# Changing a nanobody's interface with a Bacillales reductase

The starting design was a nanobody directed at CDP-4-dehydro-6-deoxyglucose reductase from Bacillales. All structures and shifts in binding described here came from computation, with nothing measured experimentally.

The target, possibly a single domain of the enzyme: MYKVKVLNQNGIQQELVCKDNQTLLDAANIQGVTINYACKGGGCGLCKIKVNEGSYERGKSSKAVLPDSEREQDYTLACKTFPKSDMQVLV

The starting nanobody: QLQLVESGGGLVQAGGSMRLSCAASGTFEILVMGWHRQAPGKQRELVARIIDRIITYDDSVKGRFTISRDNTKNTVYLQMNSLKVEDTAVYYCAAIVRVTRGGKRDLELYWGQGTQVTVSS

The two are predicted to dock like this:
């Protein structure tokens, strides 16, 4: 179980716990932490977040939605991201 | 401490234009700059923000408002065109900075004092 600090667009900071086999989006939904999404399949881009601190692993997602230049700057899709450490993210 | 100073608000007639500015003071790593607004009796809501090169607009202002940032001056701008009476609100500058406290990296949100924008019919 890893702790994930989530800072949203309105300045509210929330904490959730996430297993390494659980997506950030699924953990957020279960624990009442708001992350925008339209789908959970990685094709829409509405769950795009920026990781400020921590390690993570990405599942499959479209490079049109999440291009390599964004991946290199620690953008990721919450619906396709698994924590490998405690994390801090901007949503 | 980071300080945000807004300027450029005031009274404007519907259909008019106005440009807001917000200057950040201090030597901070600023990840996000943006604008929120609060109309009387309503919650503060996002208008526009910039994270790196990614810009987000509220649907109610798309095509009318443009956010931009001058990194050399640590200043964010909001160009507001085709103003409507419903755009009347106090507009707040916001910034999210990366800080280190006790060896841990963290994120802090800072707000300006707000600037009134009044759109008359």
């Amino acid at each position: 179980m890893y702790k994930v600090k989530v800072l949203n667009q309105n300045g509210i900071q929330q904490e959730l716990v996430c297993k390494d086999n659980q997506t950030l989006l699924d953990a957020a939904n279960i624990q009442g932490v708001t992350i925008n999404y339209a789908c959970k399949g990685g094709g829409c881009g509405l769950c795009k977040i920026k990781v400020n601190e921590g390690s993570y692993e990405r599942g499959k997602s479209s490079k049109a939605v999440l291009p390599d230049s964004e991946r290199e700057q620690d953008y990721t899709l919450a619906c396709k991201t698994f924590p490998k450490s405690d994390m801090q993210v901007l949503v | 401490q980071l300080q945000l100073v807004e300027s450029g608000g005031g009274l404007v007639q519907a259909g008019g234009s106005m440009r807001l500015s917000c200057a950040a003071s201090g030597t901070f790593e600023i990840l996000v700059m943006g604008w929120h607004r609060q109309a009387p009796g309503k919650q503060r809501e996002l208008v526009a923000r910039i994270i790196d090169r990614i810009i987000t607009y509220d649907d109610s202002v798309k095509g009318r408002f443009t956010i931009s940032r001058d990194n050399t001056k640590n200043t964010v701008y909001l160009q507001m065109n085709s103003l409507k009476v419903e755009d009347t609100a106090v507009y707040y500058c916001a910034a999210i900075v990366r800080v280190t406290r006790g060896g841990k990296r963290d994120l802090e949100l800072y707000w300006g004092q707000g600037t009134q924008v009044t759109v008359s019919s």

Residues are numbered sequentially along each chain, without an antibody numbering scheme.

The nanobody sat against the target's strands and nearby loops. In its CDR2 loop, I51, D52 and I54 gathered around target Y75. In CDR3, I96 and L107 lay against target L7 and L90, while R98 and R105 reached target N52 and E53, respectively. Framework residues H36 and L46 met target Q9.

## 1. V to P at position 32

Binder V32, in CDR1, only grazed target L90. The mutant came out behind the start in the prediction and had no reliable pose. Proline restricts the backbone, so it may have distorted the loop.

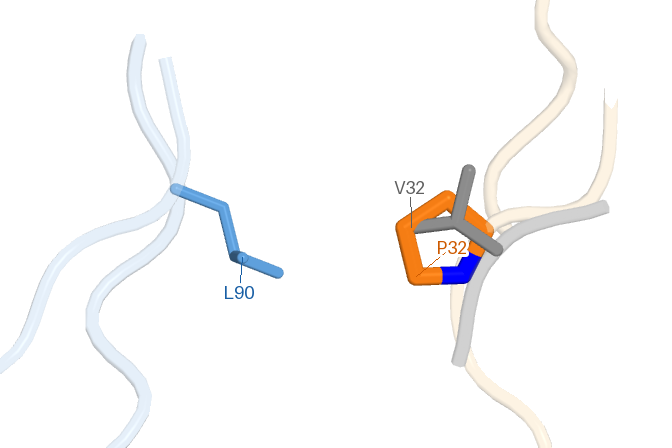
V to P at position 32 near target L90, with the old side chain gray, the new one orange and the target blue. Dashes in these pictures mark polar contacts in a single prediction; the text goes by what most predictions agree on, which may be fewer bonds.

## 2. L to N at position 107

Binder L107 rested against target L7, N52 and L90. With asparagine there, the prediction put the design behind the start and could not place it confidently. A polar amide is probably a poor partner for two target leucines.

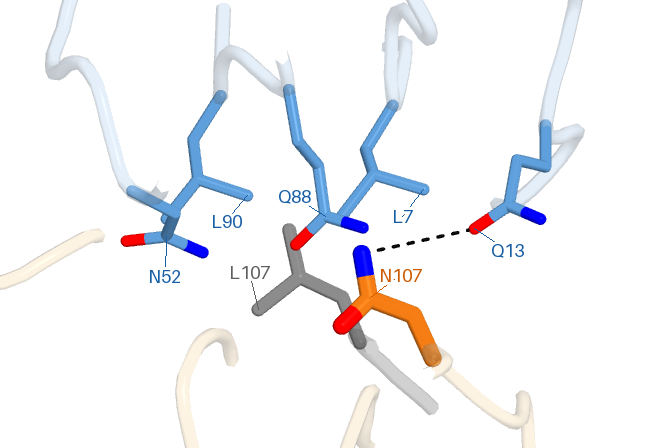
L to N at position 107, with target L7, N52 and L90.

## 3. I to F at position 96, R to Q at position 98

In CDR3, I96 contacted target L7 and L90, and R98 hydrogen-bonded to target N52. The pair trailed the start in the prediction, with an uncertain pose. The ring may have crowded the leucines, or glutamine may have fallen short of its partner, but neither change was tested alone.

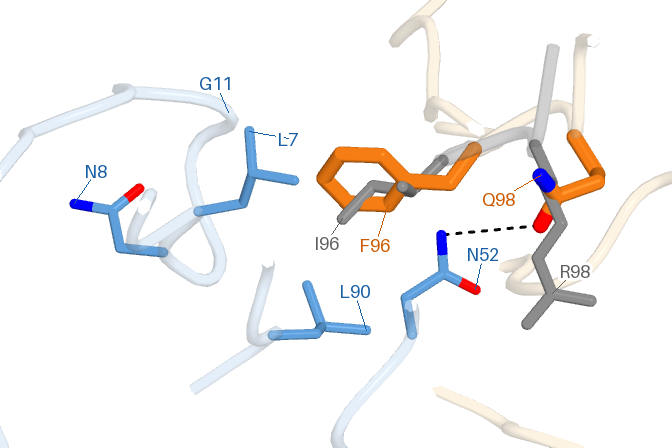
I to F at position 96 and R to Q at position 98, near target L7, N52 and L90.

## 4. D to L at position 52

Binder D52 made a salt bridge with target K50 and a hydrogen bond to target Y75. This mutant fell behind in the prediction, and no dependable pose emerged. Leucine is similar in size but can make neither interaction, which likely explains the loss.

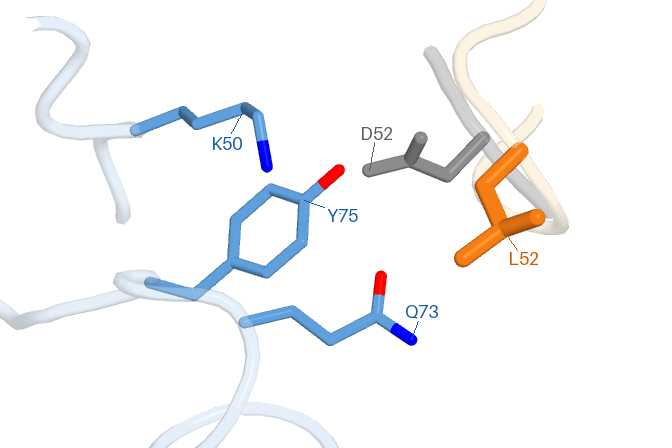
D to L at position 52, overlaid on the earlier design's pose beside target K50, Q73 and Y75.

## 5. I to G at position 54, D to Y at position 106

Binder I54 leaned on target Y75, while D106 in CDR3 skimmed target K5, Q13, N52 and Q88. The prediction came out about level, so the start remained the running best.

Glycine made no lasting contact, tyrosine brushed target N52 and Q88, and binder L46 gained a backbone hydrogen bond to target N10. Either both side chains mattered little here, or opposing effects cancelled.

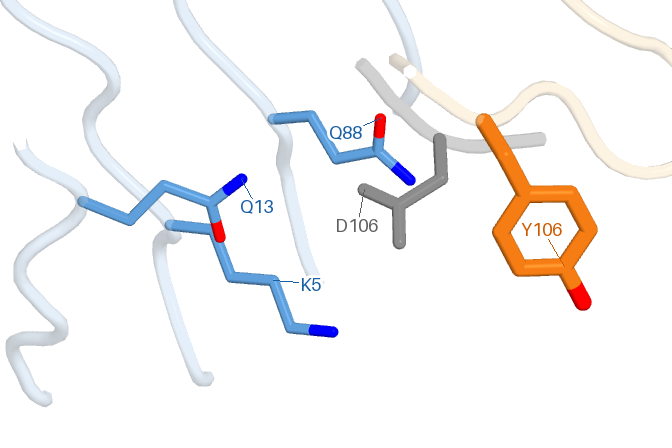
D to Y at position 106, with target K5, Q13 and Q88.

## 6. I to Y at position 51

Binder I51 lay against target Y75 and hydrogen-bonded to it through the backbone. Tyrosine came out behind in the prediction, without a trustworthy placement. Its rigid ring may have been too bulky for this spot.

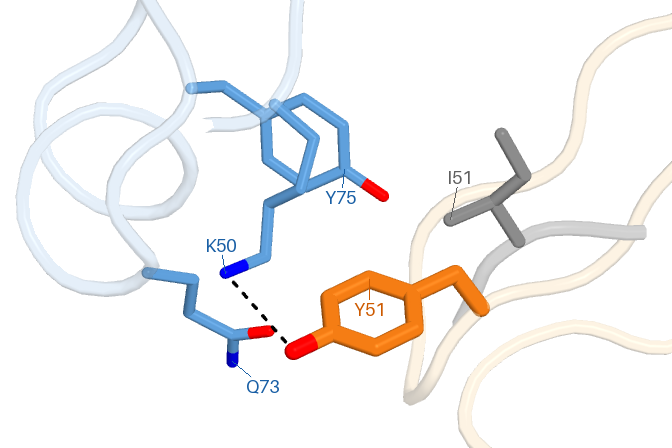
I to Y at position 51, beside target K50, Q73 and Y75.

## 7. D to N at position 52

This change kept the shape of binder D52, the partner of target K50 and Y75, while removing its charge. In the prediction, it finished behind the start, and its pose was unresolved. Since asparagine can still hydrogen-bond, this result and the leucine one suggest that the negative charge mattered.

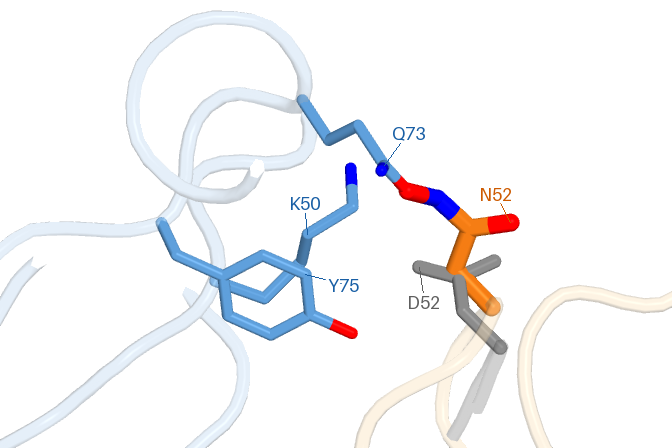
D to N at position 52, beside target K50, Q73 and Y75.

## 8. L to W at position 31

Binder L31, in CDR1, made only glancing contact with target N52 and L90. The mutant came out ahead in the prediction and became the running best.

Tryptophan settled against target K50 and N52, probably covering surface that leucine could not reach. CDR3 contacts shifted too: I96 and L107 lost their packing against target L90, and R105 its backbone hydrogen bond to target Q88. In exchange, binder R105 and L107 packed against target N52 and Q88, respectively.

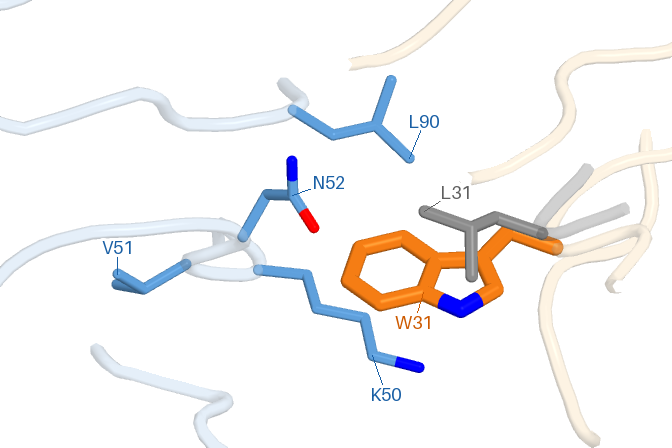
L to W at position 31, with target K50, N52 and L90.

## 9. L to F at position 107

With W31 carried forward, binder L107 touched target L7, N52 and Q88. Phenylalanine landed far behind the running best in the prediction, with no convincing pose. Being hydrophobic was apparently not enough, and a flat ring may not fit where branched leucine did.

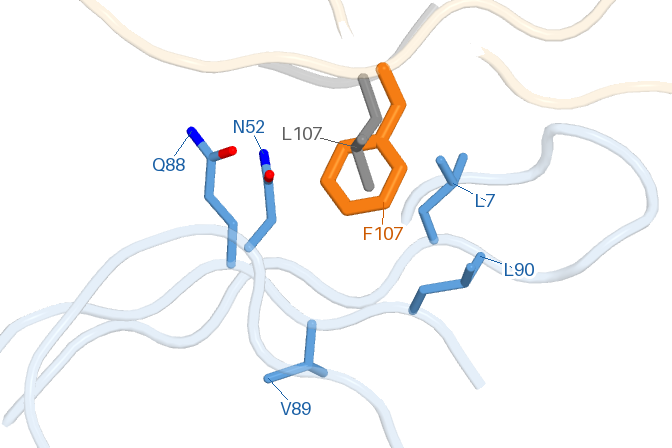
L to F at position 107, among target L7, N52, Q88 and L90.

## 10. W to Y at position 31, L to Y at position 107

Binder W31 covered target K50 and N52, and binder L107 met target L7, N52 and Q88. The prediction left this mutant far behind and its position unclear. Another ring at 107 is a plausible cause, given the phenylalanine result, though losing tryptophan may have contributed.

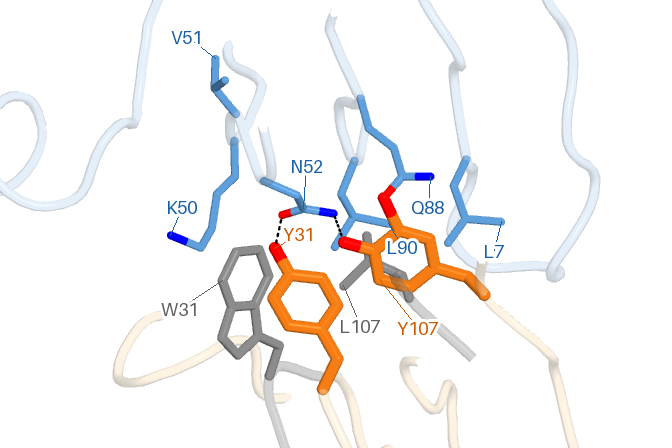
W to Y at position 31 and L to Y at position 107, near target L7, K50, N52 and Q88.

## 11. I to Y at position 51, alongside W31

In the running best, binder I51 only lightly touched target K50, Y75 and L90. Tyrosine came out far behind in the prediction and again lacked a reliable pose. Loose contact, it seems, did not mean there was room for a ring.

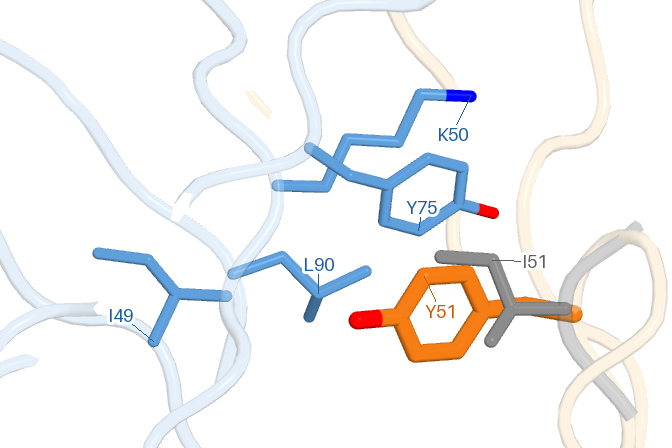
I to Y at position 51, with target I49, K50, Y75 and L90.

## 12. W to Y at position 31, D to K at position 52

Binder W31 rested on target K50 and N52, while binder D52 paired with that lysine and both contacted and hydrogen-bonded to target Y75. These changes put the design far behind in the prediction, with no settled placement. Lysine likely turned attraction to target K50 into repulsion, although the tyrosine's share is unknown.

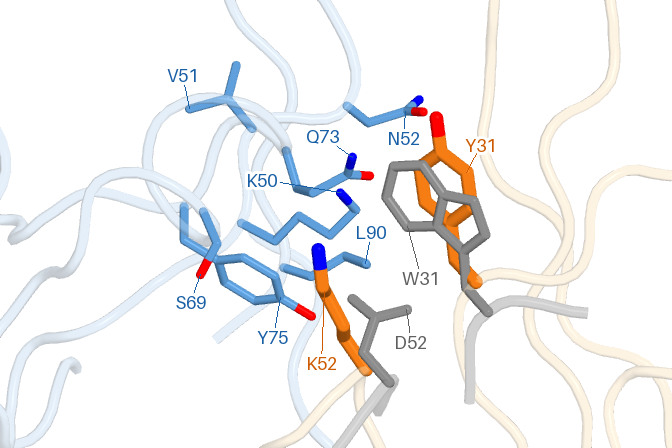
W to Y at position 31 and D to K at position 52, near target K50, N52 and Y75.

## 13. I to H at position 54, R to H at position 98

Binder I54 sat against target Y75, and binder R98 hydrogen-bonded to target N52. The double histidine mutant dropped far behind in the prediction and could not be placed with confidence. Histidine lacks arginine's reach and is more polar than isoleucine, so either change could have hurt.

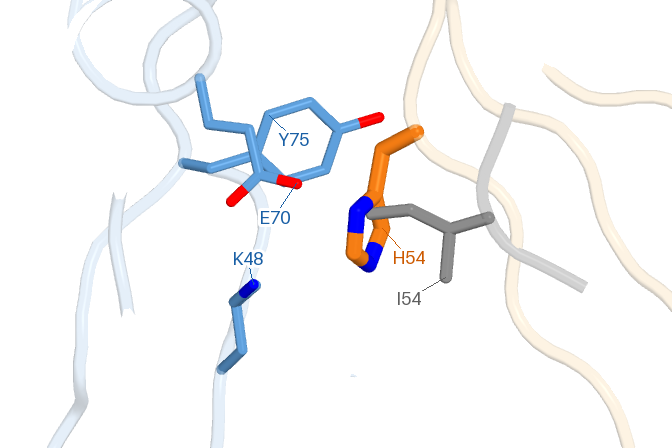
I to H at position 54, with target K48, E70 and Y75.

## 14. I to M at position 51, L to F at position 109

Binder I51 grazed target K50, Y75 and L90, while L109 in CDR3 lay on target G11. The prediction placed this mutant ahead, making it the running best.

Methionine packed against all three residues that isoleucine had grazed, and phenylalanine covered target N10 as well as G11. Binder H36 gained a hydrogen bond to target N10, while binder R98 traded its hydrogen bond to target N52 for packing. A flexible chain may fit where tyrosine did not, and glycine leaves backbone exposed for a ring to lie on, but neither change can be credited alone.

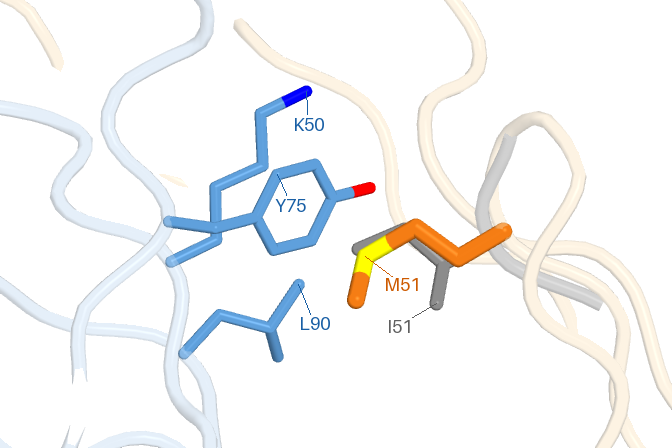
I to M at position 51, among target K50, Y75 and L90.

## 15. W to L at position 31

Binder W31, still against target K50 and N52, reverted to leucine while M51 and F109 stayed. This mutant came out ahead in the prediction and took over as the running best.

Leucine again merely brushed target N52 and L90. Binder R98 regained its hydrogen bond to target N52, though it also came near the like charge of target K50. The contacts do not clearly explain the gain. Perhaps tryptophan's bulk stopped being useful once binder M51 also reached target K50.

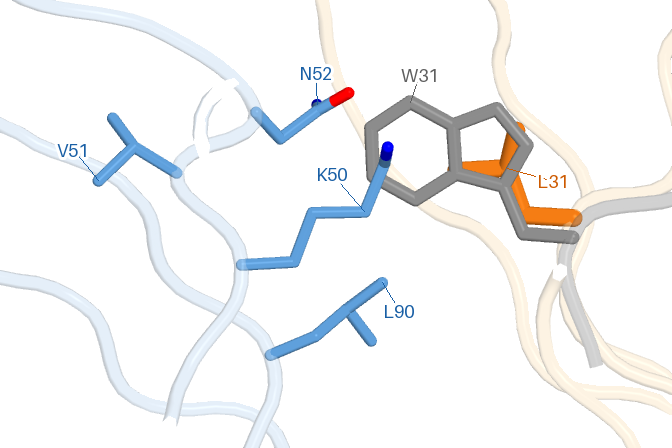
W to L at position 31, with target K50, N52 and L90.

## 16. L to F at position 31, L to T at position 107

Binder L31 skimmed target N52 and L90, whereas binder L107 nestled among target L7, N52, Q88 and L90. Together, the changes came out far behind in the prediction.

Phenylalanine packed against target K50, N52 and L90, and binder R105 gained a salt bridge to target E53. However, threonine lost target L7 and Q88, and binder D106 lost a backbone hydrogen bond to target N52. The smaller, more polar residue at 107 may have outweighed the gains, though a ring at 31 could also have cost something.

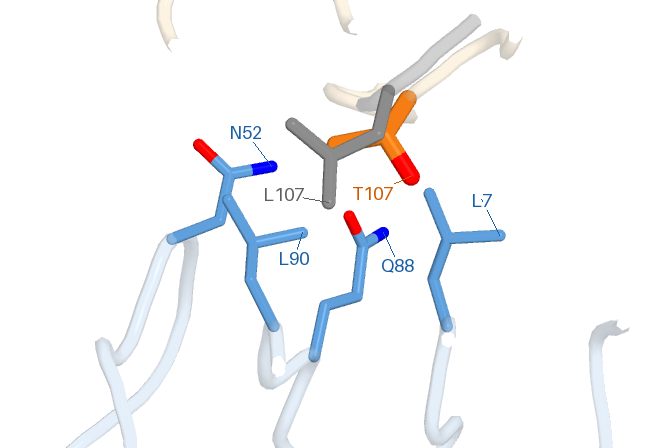
L to T at position 107, among target L7, N52, Q88 and L90.

## 17. M to L at position 51, D to Y at position 106

Binder M51 contacted target K50, Y75 and L90. Binder D106 by now had a salt bridge to target K5, a hydrogen bond to target Q88 and a backbone hydrogen bond to target N52. The mutant ended up behind the running best in the prediction.

Leucine kept methionine's partners, but tyrosine only grazed target N52 and Q88. Losing aspartate's polar contacts is the likelier cause, although it was not isolated. In mutant 5, it had no such bonds to lose.

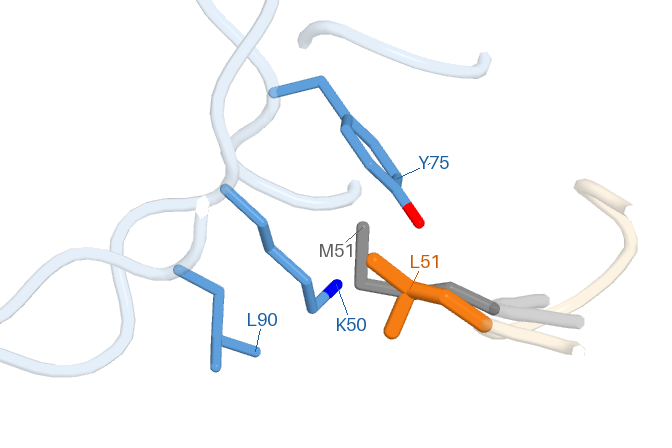
M to L at position 51, with target K50, Y75 and L90.

## What this target wants from a binder

The overall best was mutant 15: QLQLVESGGGLVQAGGSMRLSCAASGTFEILVMGWHRQAPGKQRELVARIMDRIITYDDSVKGRFTISRDNTKNTVYLQMNSLKVEDTAVYYCAAIVRVTRGGKRDLEFYWGQGTQVTVSS

It differed from the start only by I to M at position 51 and L to F at position 109, yet came out far ahead of it in the prediction. Confidence in its modelled interface was moderate.

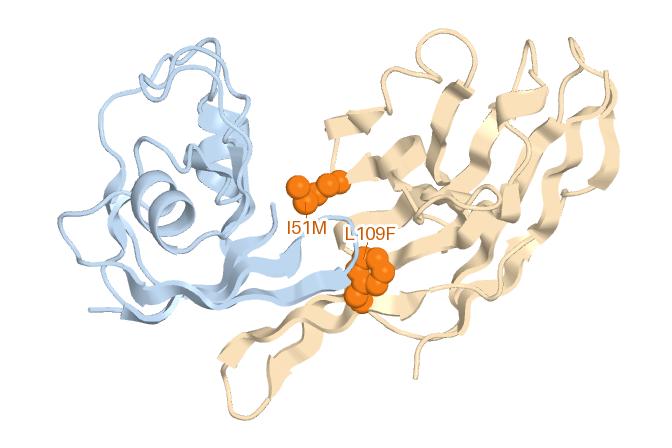
The final complex, with the target pale blue, the binder pale orange and side chains that differ from the start as orange spheres.

The predictions favored a binder with a negative charge at 52, facing target K50 and Y75, and leucine at 107, against target L7 and L90. They also favored flexible methionine at 51 together with phenylalanine at 109, over target N10 and G11. Binder I96 on the target's leucines, R98 at target N52 and D106 at target K5 looked worth keeping, though the evidence came from paired changes.

By the same predictions, the things to avoid in the binder were a neutral or positive residue at 52, aromatic or small polar residues at 107, tyrosine at 51 and proline at 32. Position 31 depended on context: tryptophan was favored in the starting design, and leucine once M51 and F109 were present.